# Shaping a minibinder against a Weaselvirus tail assembly chaperone

The surface covered by the binder lay along helices of the Weaselvirus tail assembly chaperone and extended onto neighbouring loops. It combined a hydrophobic patch with charged and polar side chains, many of them acidic.

Target sequence: MIKVSEVAEEVRRLAKASPYFQYEAPGDSCKYLEEKDGERVGSCIVGQALVNLGLDKDTISKYEYESAYAVLQETCEVDSMTLLEWVDFVQDEQDAGRPWENCVFLADIKRSEDEY

Starting minibinder, 68 residues: SLSAREQELAALRQGALDIIELAKEDDRMVDREMPDASPEERKKAKRAKIKFLDPIVTPIRERFEALQ

In silico complex, binder last:
């Protein structure tokens, strides 16, 4: 079972690889999957992380437009509540249009306060 | 008695926390001021506010990372 800490690590890796990328959410929230040349691929940063870690795309598609908090609670081992909140925060900032590295930076700052 | 480096890191961290709070307040303001707007119209307004704030985030991040 995929761990939330593994999702957070992959999200960080993706953001570091494309630090200035600004995701364009197609509606009120991100899409985890999109079609590219007839194949479903990860779209938002959380969707890309889940696909890269091997979560089944049919399972992911059940949660389209749900928060990362909800998706990870239902599909992953929650080995850290603060990392679950971290991933959810990154998604919210991404969906608002913030460049990926700044999403992760602010999430790190917020999480360090919460960890006491 | 924090070193000068530690004092600057703390100030940068507080600046980042202040931006997080400002972004939350901007989101609440959009929801409050546009209750009859479509979800897409509210999202567009929220994205415009991020465009305004993000130029402040980047130099804070870069300086914070340089001092690590």
């Amino acid at each position: 079972m995929i761990k939330v800490s593994e999702v957070a690590e992959e999200v960080r890796r993706l953001a570091k690889a494309s630090p200035y990328f600004q995701y364009e959410a197609p509606g009120d929230s991100c899409k985890y999957l999109e079609e590219k040349d007839g194949e479903r691929v990860g779209s938002c940063i959380v969707g890309q992380a889940l696909v890269n870690l091997g979560l089944d795309k049919d399972t992911i598609s059940k949660y389209e437009y749900e928060s990362a908090y909800a998706v990870l609670q239902e599909t992953c081992e929650v080995d850290s509540m603060t990392l679950l909140e971290w991933v959810d925060f990154v998604q919210d900032e991404q969906d608002a249009g913030r460049p990926w590295e700044n999403c992760v930076f602010l999430a790190d700052i917020k999480r360090s306060e919460d960890e006491y | 008695s924090l070193s000068a480096r530690e004092q600057e890191l703390a100030a940068l961290r507080q600046g980042a926390l202040d931006i997080i709070e400002l972004a939350k307040e901007d989101d609440r303001m959009v929801d409050r001021e546009m209750p009859d707007a479509s979800p897409e119209e509210r999202k567009k307004a929220k994205r415009a506010k991020i465009k305004f704030l993000d130029p402040i985030v980047t130099p804070i991040r870069e300086r914070f990372e340089a001092l690590q």

All structures and outcomes were computed rather than measured, with effects on binding inferred from predicted complexes.

The binder met this surface with two helices. Ala16 and Ile20 in helix 1, with Val57, Ile60 and Phe64 in helix 2, covered the patch formed by target Phe89, Phe105, Leu106 and Ile109. Helix 2 also reached the target's loops and its polar residues around Asn102. A script chose the substitutions, and each candidate was built from and compared with the incumbent, the best design so far. Substitutions always refer to binder residues.

## The polar contacts around target Asn102 and the loops

The first candidate, Arg13→Glu with Arg61→Pro, ranked far worse than the starting design. In helix 1, Arg13 had touched target Ile109 and Glu113 and hydrogen-bonded to Ser112. In helix 2, Arg61 had lain against target Phe105, with a salt bridge to Glu101 and a hydrogen bond to Asn102. The altered binder could not be placed reliably, so its contacts were unknown. Proline may have distorted the helix, and glutamate may have been repelled by target Glu113.

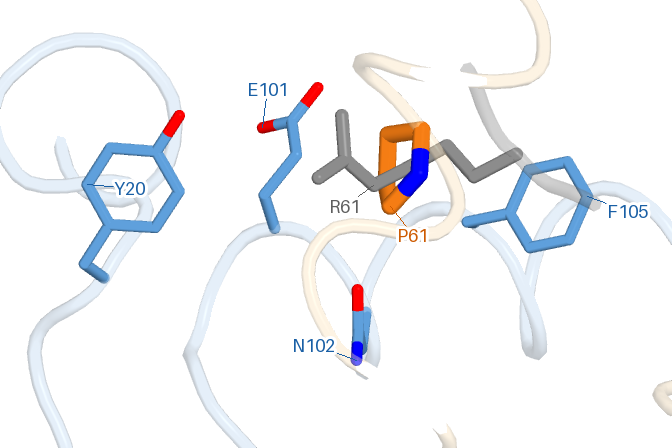
Arg61→Pro is shown with the old side chain in gray, the new one in orange, and target Tyr20, Glu101, Asn102 and Phe105 in blue. Each close-up shows one of several predicted models, with close polar atoms joined by dashes; a bond that most other predictions lack is treated as absent in the text.

Arg47→Tyr with Arg61→Met ranked worse. Arg47, in helix 2, had formed a salt bridge with target Glu24 and a hydrogen bond to the backbone of Tyr23, whereas tyrosine bonded to target Gln22 and touched Gly97. Methionine stayed against target Glu101 and Phe105 without arginine's polar interactions. Losing positive charge opposite acidic residues was a plausible cost at either position.

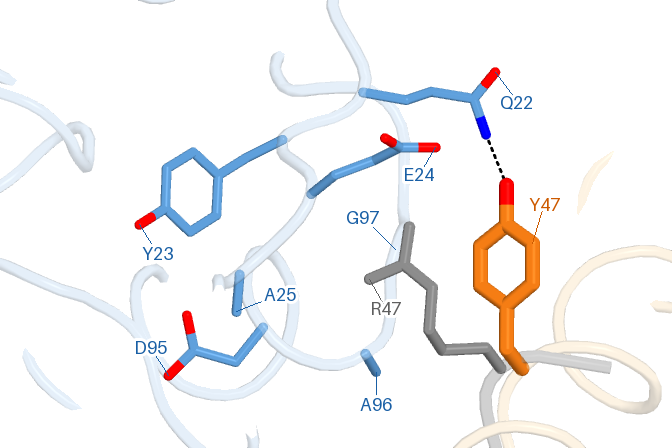
Arg47→Tyr is shown with target Gln22 to Ala25 and Asp95 to Gly97.

When Arg47→Tyr was paired with Arg61→Phe, the candidate ranked far worse. This time the tyrosine rested on target Asp95 and Ala96, while phenylalanine met target Glu101 and Phe105. The arginines' salt bridges were again missing. A rigid ring may have fitted position 61 less easily than flexible methionine, although the tyrosine also sat differently in the two models.

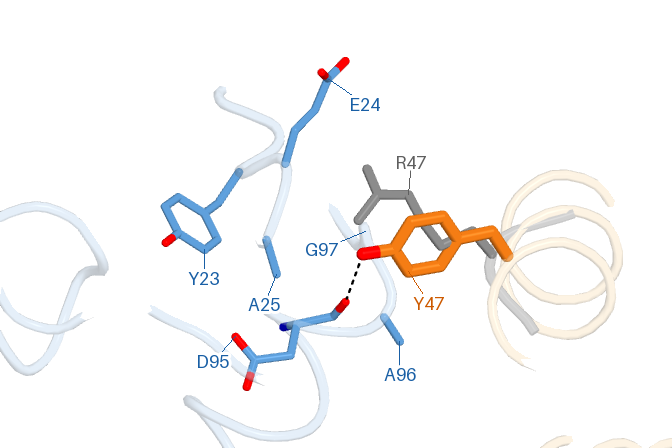
Arg47→Tyr appears beside target Tyr23, Glu24, Asp95 and Ala96.

Asp54→Trp with Val57→Gln, both in helix 2, also ranked far worse. The aspartate had paired with target Arg98 and hydrogen-bonded to Asn102, while tryptophan offered only packing against target Tyr20 and Pro99. Glutamine kept valine's contacts with target Asn102 and Leu106 and added hydrogen bonds to Arg98 and the Asn102 backbone. These apparently could not offset the lost charge pair, the added bulk or a polar group beside the hydrophobic patch.

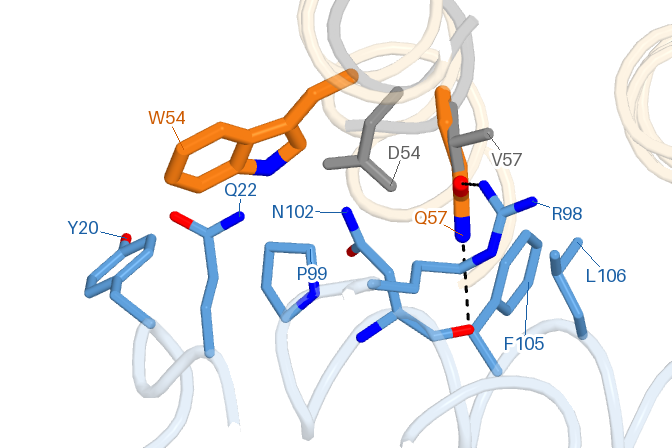
Asp54→Trp and Val57→Gln are shown among target Tyr20, Arg98, Pro99, Asn102 and Leu106.

On its own, Arg61→Gln ranked worse. Glutamine still touched target Glu101 and Phe105 and hydrogen-bonded to Asn102, but a bond to the Glu101 backbone replaced the salt bridge. Binder Asp54 also lost its contact with target Pro99 and its hydrogen bond to Asn102. This isolated change suggested that arginine contributed through its charge, and perhaps by organizing neighbouring polar groups.

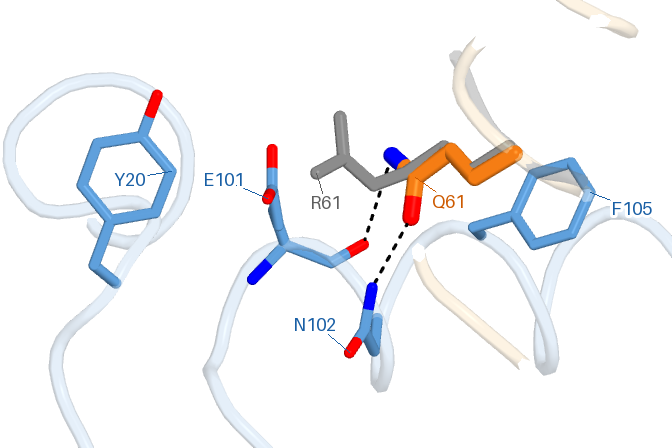
Arg61→Gln is drawn with target Tyr20, Glu101, Asn102 and Phe105.

Lys43→Leu, earlier in helix 2, left the ranking about the same. Lysine had hydrogen-bonded to the backbone of target Ala25 and Gly27, whereas leucine simply lay against target Gly27 and Asp28. Binder Arg47 took over those backbone bonds, which may have cushioned the loss. The starting design remained the incumbent.

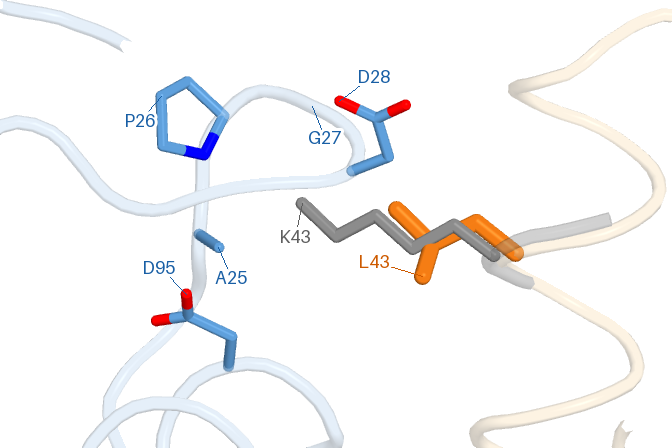
Lys43→Leu appears with target Ala25, Pro26, Gly27 and Asp28.

## Helix 1 and the borders of the hydrophobic patch

The candidate carrying Lys24→Phe ranked about level with the incumbent. Lysine had only grazed target Lys110, and the ring made fuller contact with it. Packing against a flexible, charged side chain probably offered little, and the substitution was not kept.

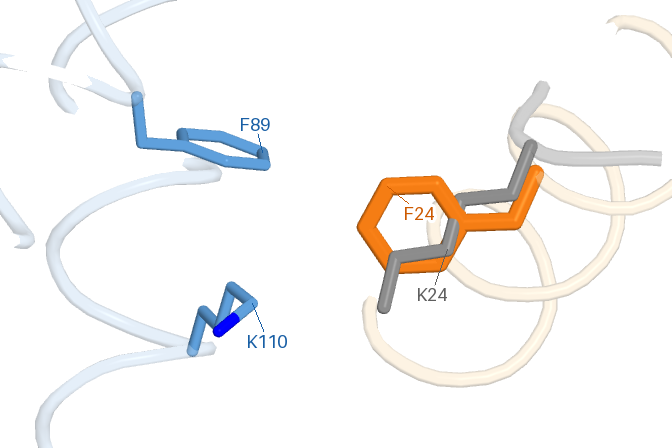
Lys24→Phe is shown with target Phe89 and Lys110.

Arg13→Ala with Glu65→Arg likewise made little difference to the ranking. Alanine retained contact with target Ile109 but gave up Ser112 and Glu113. Near the end of helix 2, the new arginine removed a like-charge pairing with target Glu101, yet scarcely reached that residue or Phe105. Either these positions mattered little or their effects cancelled.

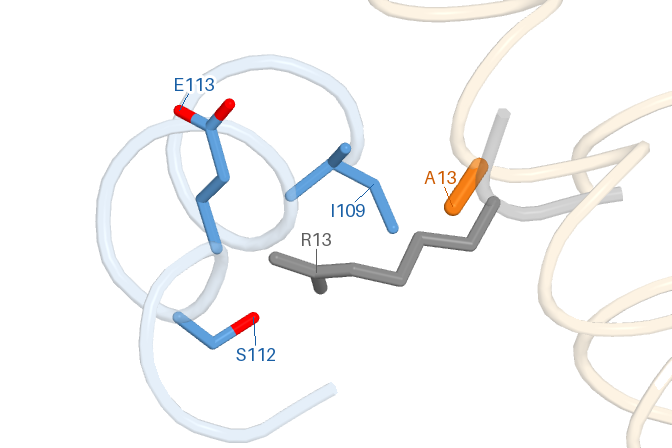
Arg13→Ala is drawn beside target Ile109, Ser112 and Glu113.

Ala16→Val ranked worse. Alanine had fitted against target Phe105 and Ile109, and valine reached Leu106 as well, but binder Ile60 lost its contact with target Phe105. The branched side chain may have crowded a space shared by the two binder helices. Valine is also less favourable than alanine within a helix.

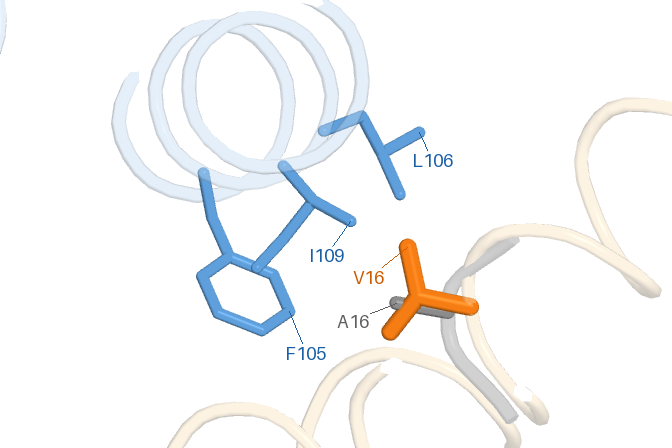
Ala16→Val is shown against target Phe105, Leu106 and Ile109.

Leu17→Arg with Asp27→Arg ranked better and became the incumbent. Leucine had touched target Ile109 and Glu113, and its replacement left Ile109 but formed a salt bridge with Glu113. Binder Asp27 had lacked a steady partner, whereas arginine there paired with target Asp92 and Glu93. The binder also shifted, bringing its Ile20 against target Ile109, its Glu40 against target Tyr65 and its Lys44 against target Asp28. Matching the acidic surface with positive charge was the likely benefit, though neither substitution could be credited alone.

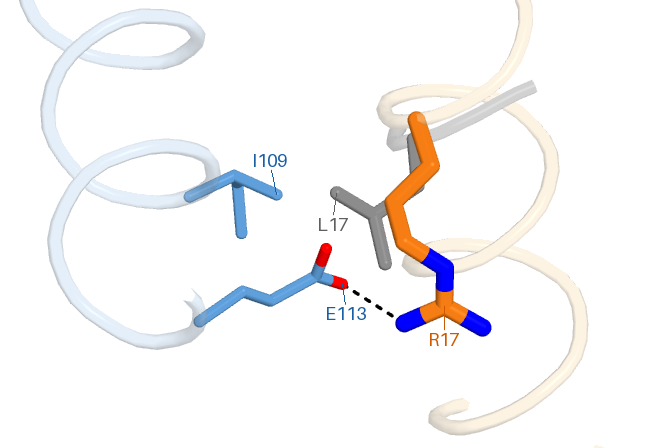
Leu17→Arg appears with target Ile109 and Glu113.

With those arginines carried forward, Ala23→Thr ranked about the same. Alanine had made only glancing contact with target Glu93, and threonine gained a hydrogen bond to target Arg98. However, binder Arg27 lost target Asp92, and binder Glu40 approached the similarly charged target Asp28. Gains and losses may have balanced, and the incumbent stood.

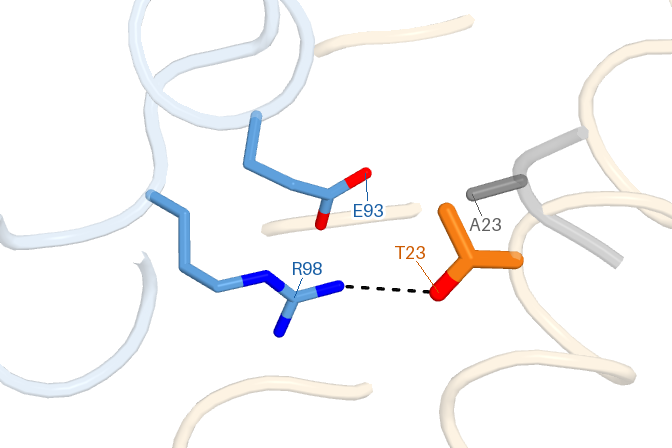
Ala23→Thr is shown with target Glu93 and Arg98.

## The surfaces around target Ala96 and Phe105

Ala48→Val in helix 2 produced no clear change in rank and was not retained. Alanine had touched target Ala96, but valine had no consistent partner after the binder shifted. Binder Lys43 and Arg47 gained hydrogen bonds to the backbone of target Ala25 and Tyr23, respectively, possibly compensating for the separation of binder Arg27 from target Asp92.

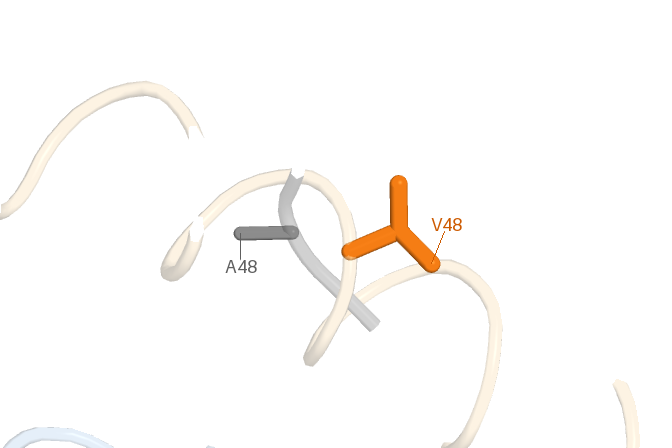
Ala48→Val is shown with the old binder superimposed on the new pose and no target residue near enough to draw.

Phe64→Met ranked worse, although both side chains contacted target Phe105 and Ile109. Elsewhere, binder Arg47 gained a salt bridge to target Glu24, while binder Glu40 and Lys44 lost their packing against the target. These mixed changes gave no clear explanation, but a broad aromatic ring may have covered the hydrophobic patch better than a flexible chain.

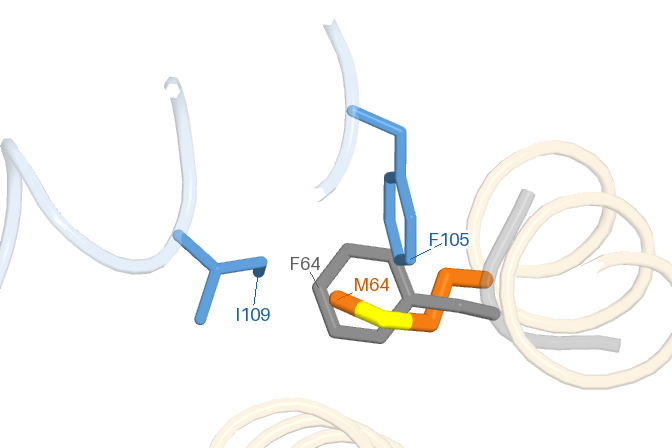
Phe64→Met is drawn against target Phe105 and Ile109.

The candidate with Arg27→Phe also ranked worse. The salt bridges from this helix 1 position to target Asp92 and Glu93 gave way to nonpolar contact with target Ala96, and the binder moved. The result supported a preference for positive charge here, without showing how much binder Arg17 had contributed earlier.

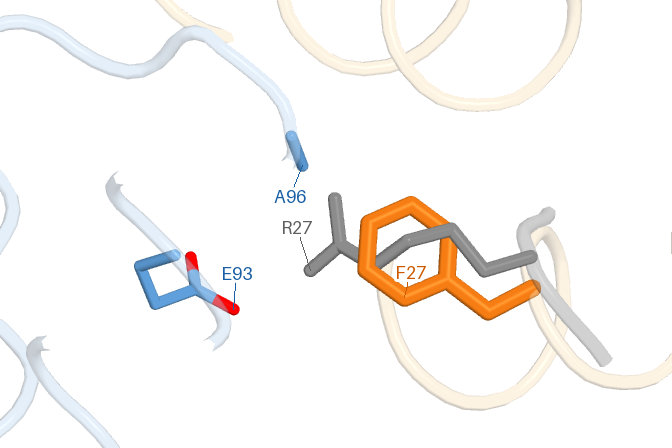
Arg27→Phe appears with target Glu93 and Ala96, with the old binder overlaid on the new pose.

Together, Ile19→His and Ala48→Leu ranked far worse. In helix 1, isoleucine had only brushed target Arg98 and Leu106, while histidine settled against Leu106. Leucine at position 48 lost alanine's contact with target Ala96, as valine had without penalty, and binder Lys46 even gained a salt bridge to target Asp92. The contacts did not explain so large a decline. One possibility was that polar histidine disturbed packing within the binder.

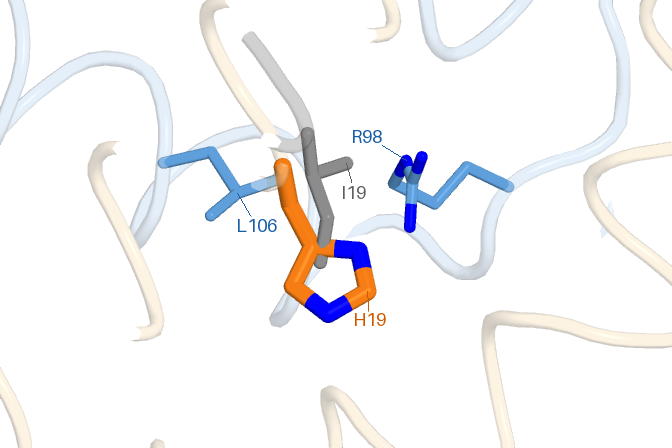
Ile19→His is shown beside target Arg98 and Leu106.

Reversing a charge with Arg61→Glu gave a candidate that ranked worse. Glutamate preserved the packing against target Glu101 and Phe105 and the hydrogen bond to Asn102, but put a negative charge beside Glu101. Binder Asp54 lost its hydrogen bond to target Asn102, and binder Ile50 lost contact with target Gly97 and Arg98. As with glutamine, packing and hydrogen bonding seemed insufficient without the salt bridge.

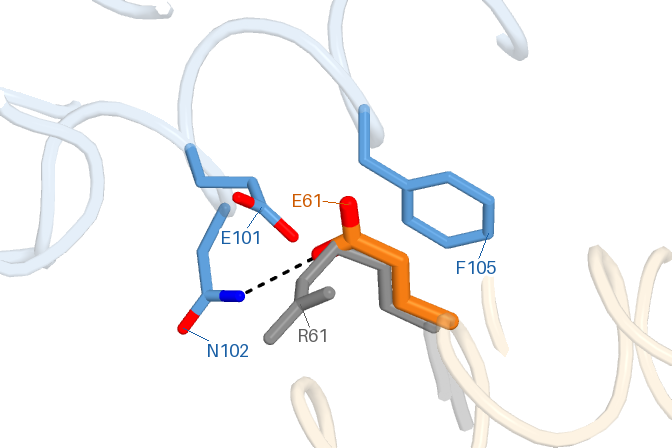
Arg61→Glu is drawn with target Glu101, Asn102 and Phe105.

## Along the face of helix 2

Lys44→Tyr ranked better and was carried forward. Lysine had touched target Asp28, yet tyrosine made no persistent target contact in this model. The binder shifted so that its Lys43 formed a salt bridge with target Glu24, while its Arg27 left target Asp92 for Ala96 and approached the positive Arg98. Any benefit was therefore probably indirect, and the contacts did not establish its source.

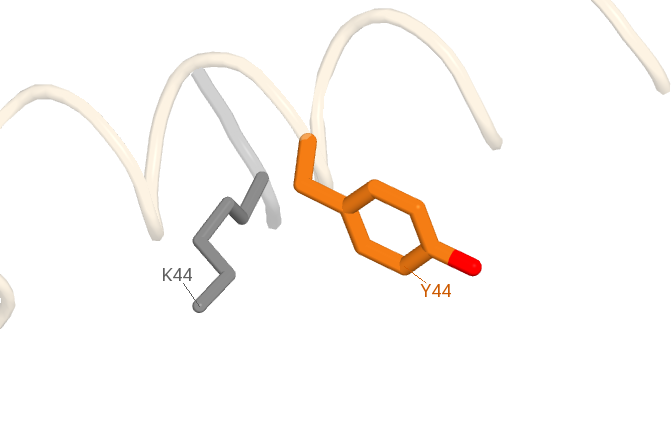
Lys44→Tyr is shown with the old binder aligned to the new pose and no target residue close enough to include.

Against this new incumbent, Phe64→Tyr ranked about equally and was not adopted. Tyrosine covered target Phe105 and Ile109 just as phenylalanine had. Taken with the methionine result, this suggested that the aromatic ring was the useful feature and that an added hydroxyl was merely tolerated.

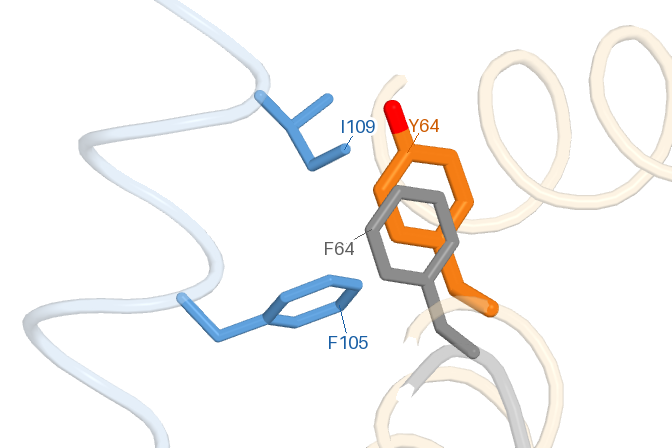
Phe64→Tyr appears beside target Phe105 and Ile109.

Ile50→Thr ranked better and joined the incumbent. Threonine preserved isoleucine's contacts with target Ala96 and Arg98 and added a hydrogen bond to the Ala96 backbone. A small, branched side chain with a hydroxyl plausibly suited this site, where backbone polar groups were accessible. Nearby contacts changed too, as binder Lys43 exchanged its links to target Glu24 and Ala25 for a hydrogen bond to the backbone of target Gly27.

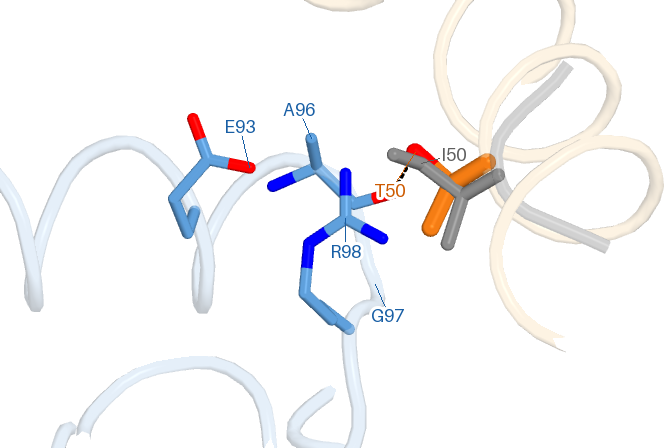
Ile50→Thr is shown with target Glu93, Ala96, Gly97 and Arg98.

## The interface as a whole

The best design combined Leu17→Arg, Asp27→Arg, Lys44→Tyr and Ile50→Thr. It ranked far better than the start, and its interface was predicted with confidence.

Final sequence: SLSAREQELAALRQGARDIIELAKEDRRMVDREMPDASPEERKYAKRAKTKFLDPIVTPIRERFEALQ

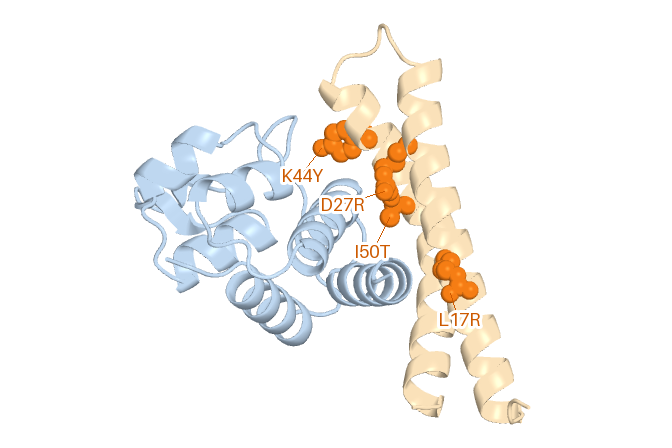
The final complex is shown with the target in pale blue, the binder in pale orange and the side chains that differ from the start as orange spheres.

Some contacts differed from those seen when the substitutions first appeared. Binder Tyr44 now lay against target Glu24 and hydrogen-bonded to it, while binder Arg17 touched target Glu113 without a salt bridge. Binder Arg27 remained paired with target Glu93.

Overall, the predictions favoured a closely fitted nonpolar surface over target Phe89, Phe105, Leu106 and Ile109. On the binder, this meant a small alanine at 16 and an aromatic ring at 64, alongside Ile20, Val57 and Ile60. Around that patch they favoured complementary polar groups: arginine at 61 for target Glu101, arginine at 27 for target Glu93, and threonine at 50 for the backbone of target Ala96. Tyrosine was preferred to lysine at binder position 44, for less certain reasons. Binder Arg17, Arg47 and Asp54 suited the opposite charges of target Glu113, Glu24 and Arg98, respectively, although none was varied alone.

The predictions disfavoured valine at binder position 16, methionine at 64, and removal of the positive charge at 27 or 61. Paired substitutions also gave reason to be wary of proline within helix 2, of trading the salt bridges at 47 or 54 for bulky rings, and of combining histidine at 19 with leucine at 48.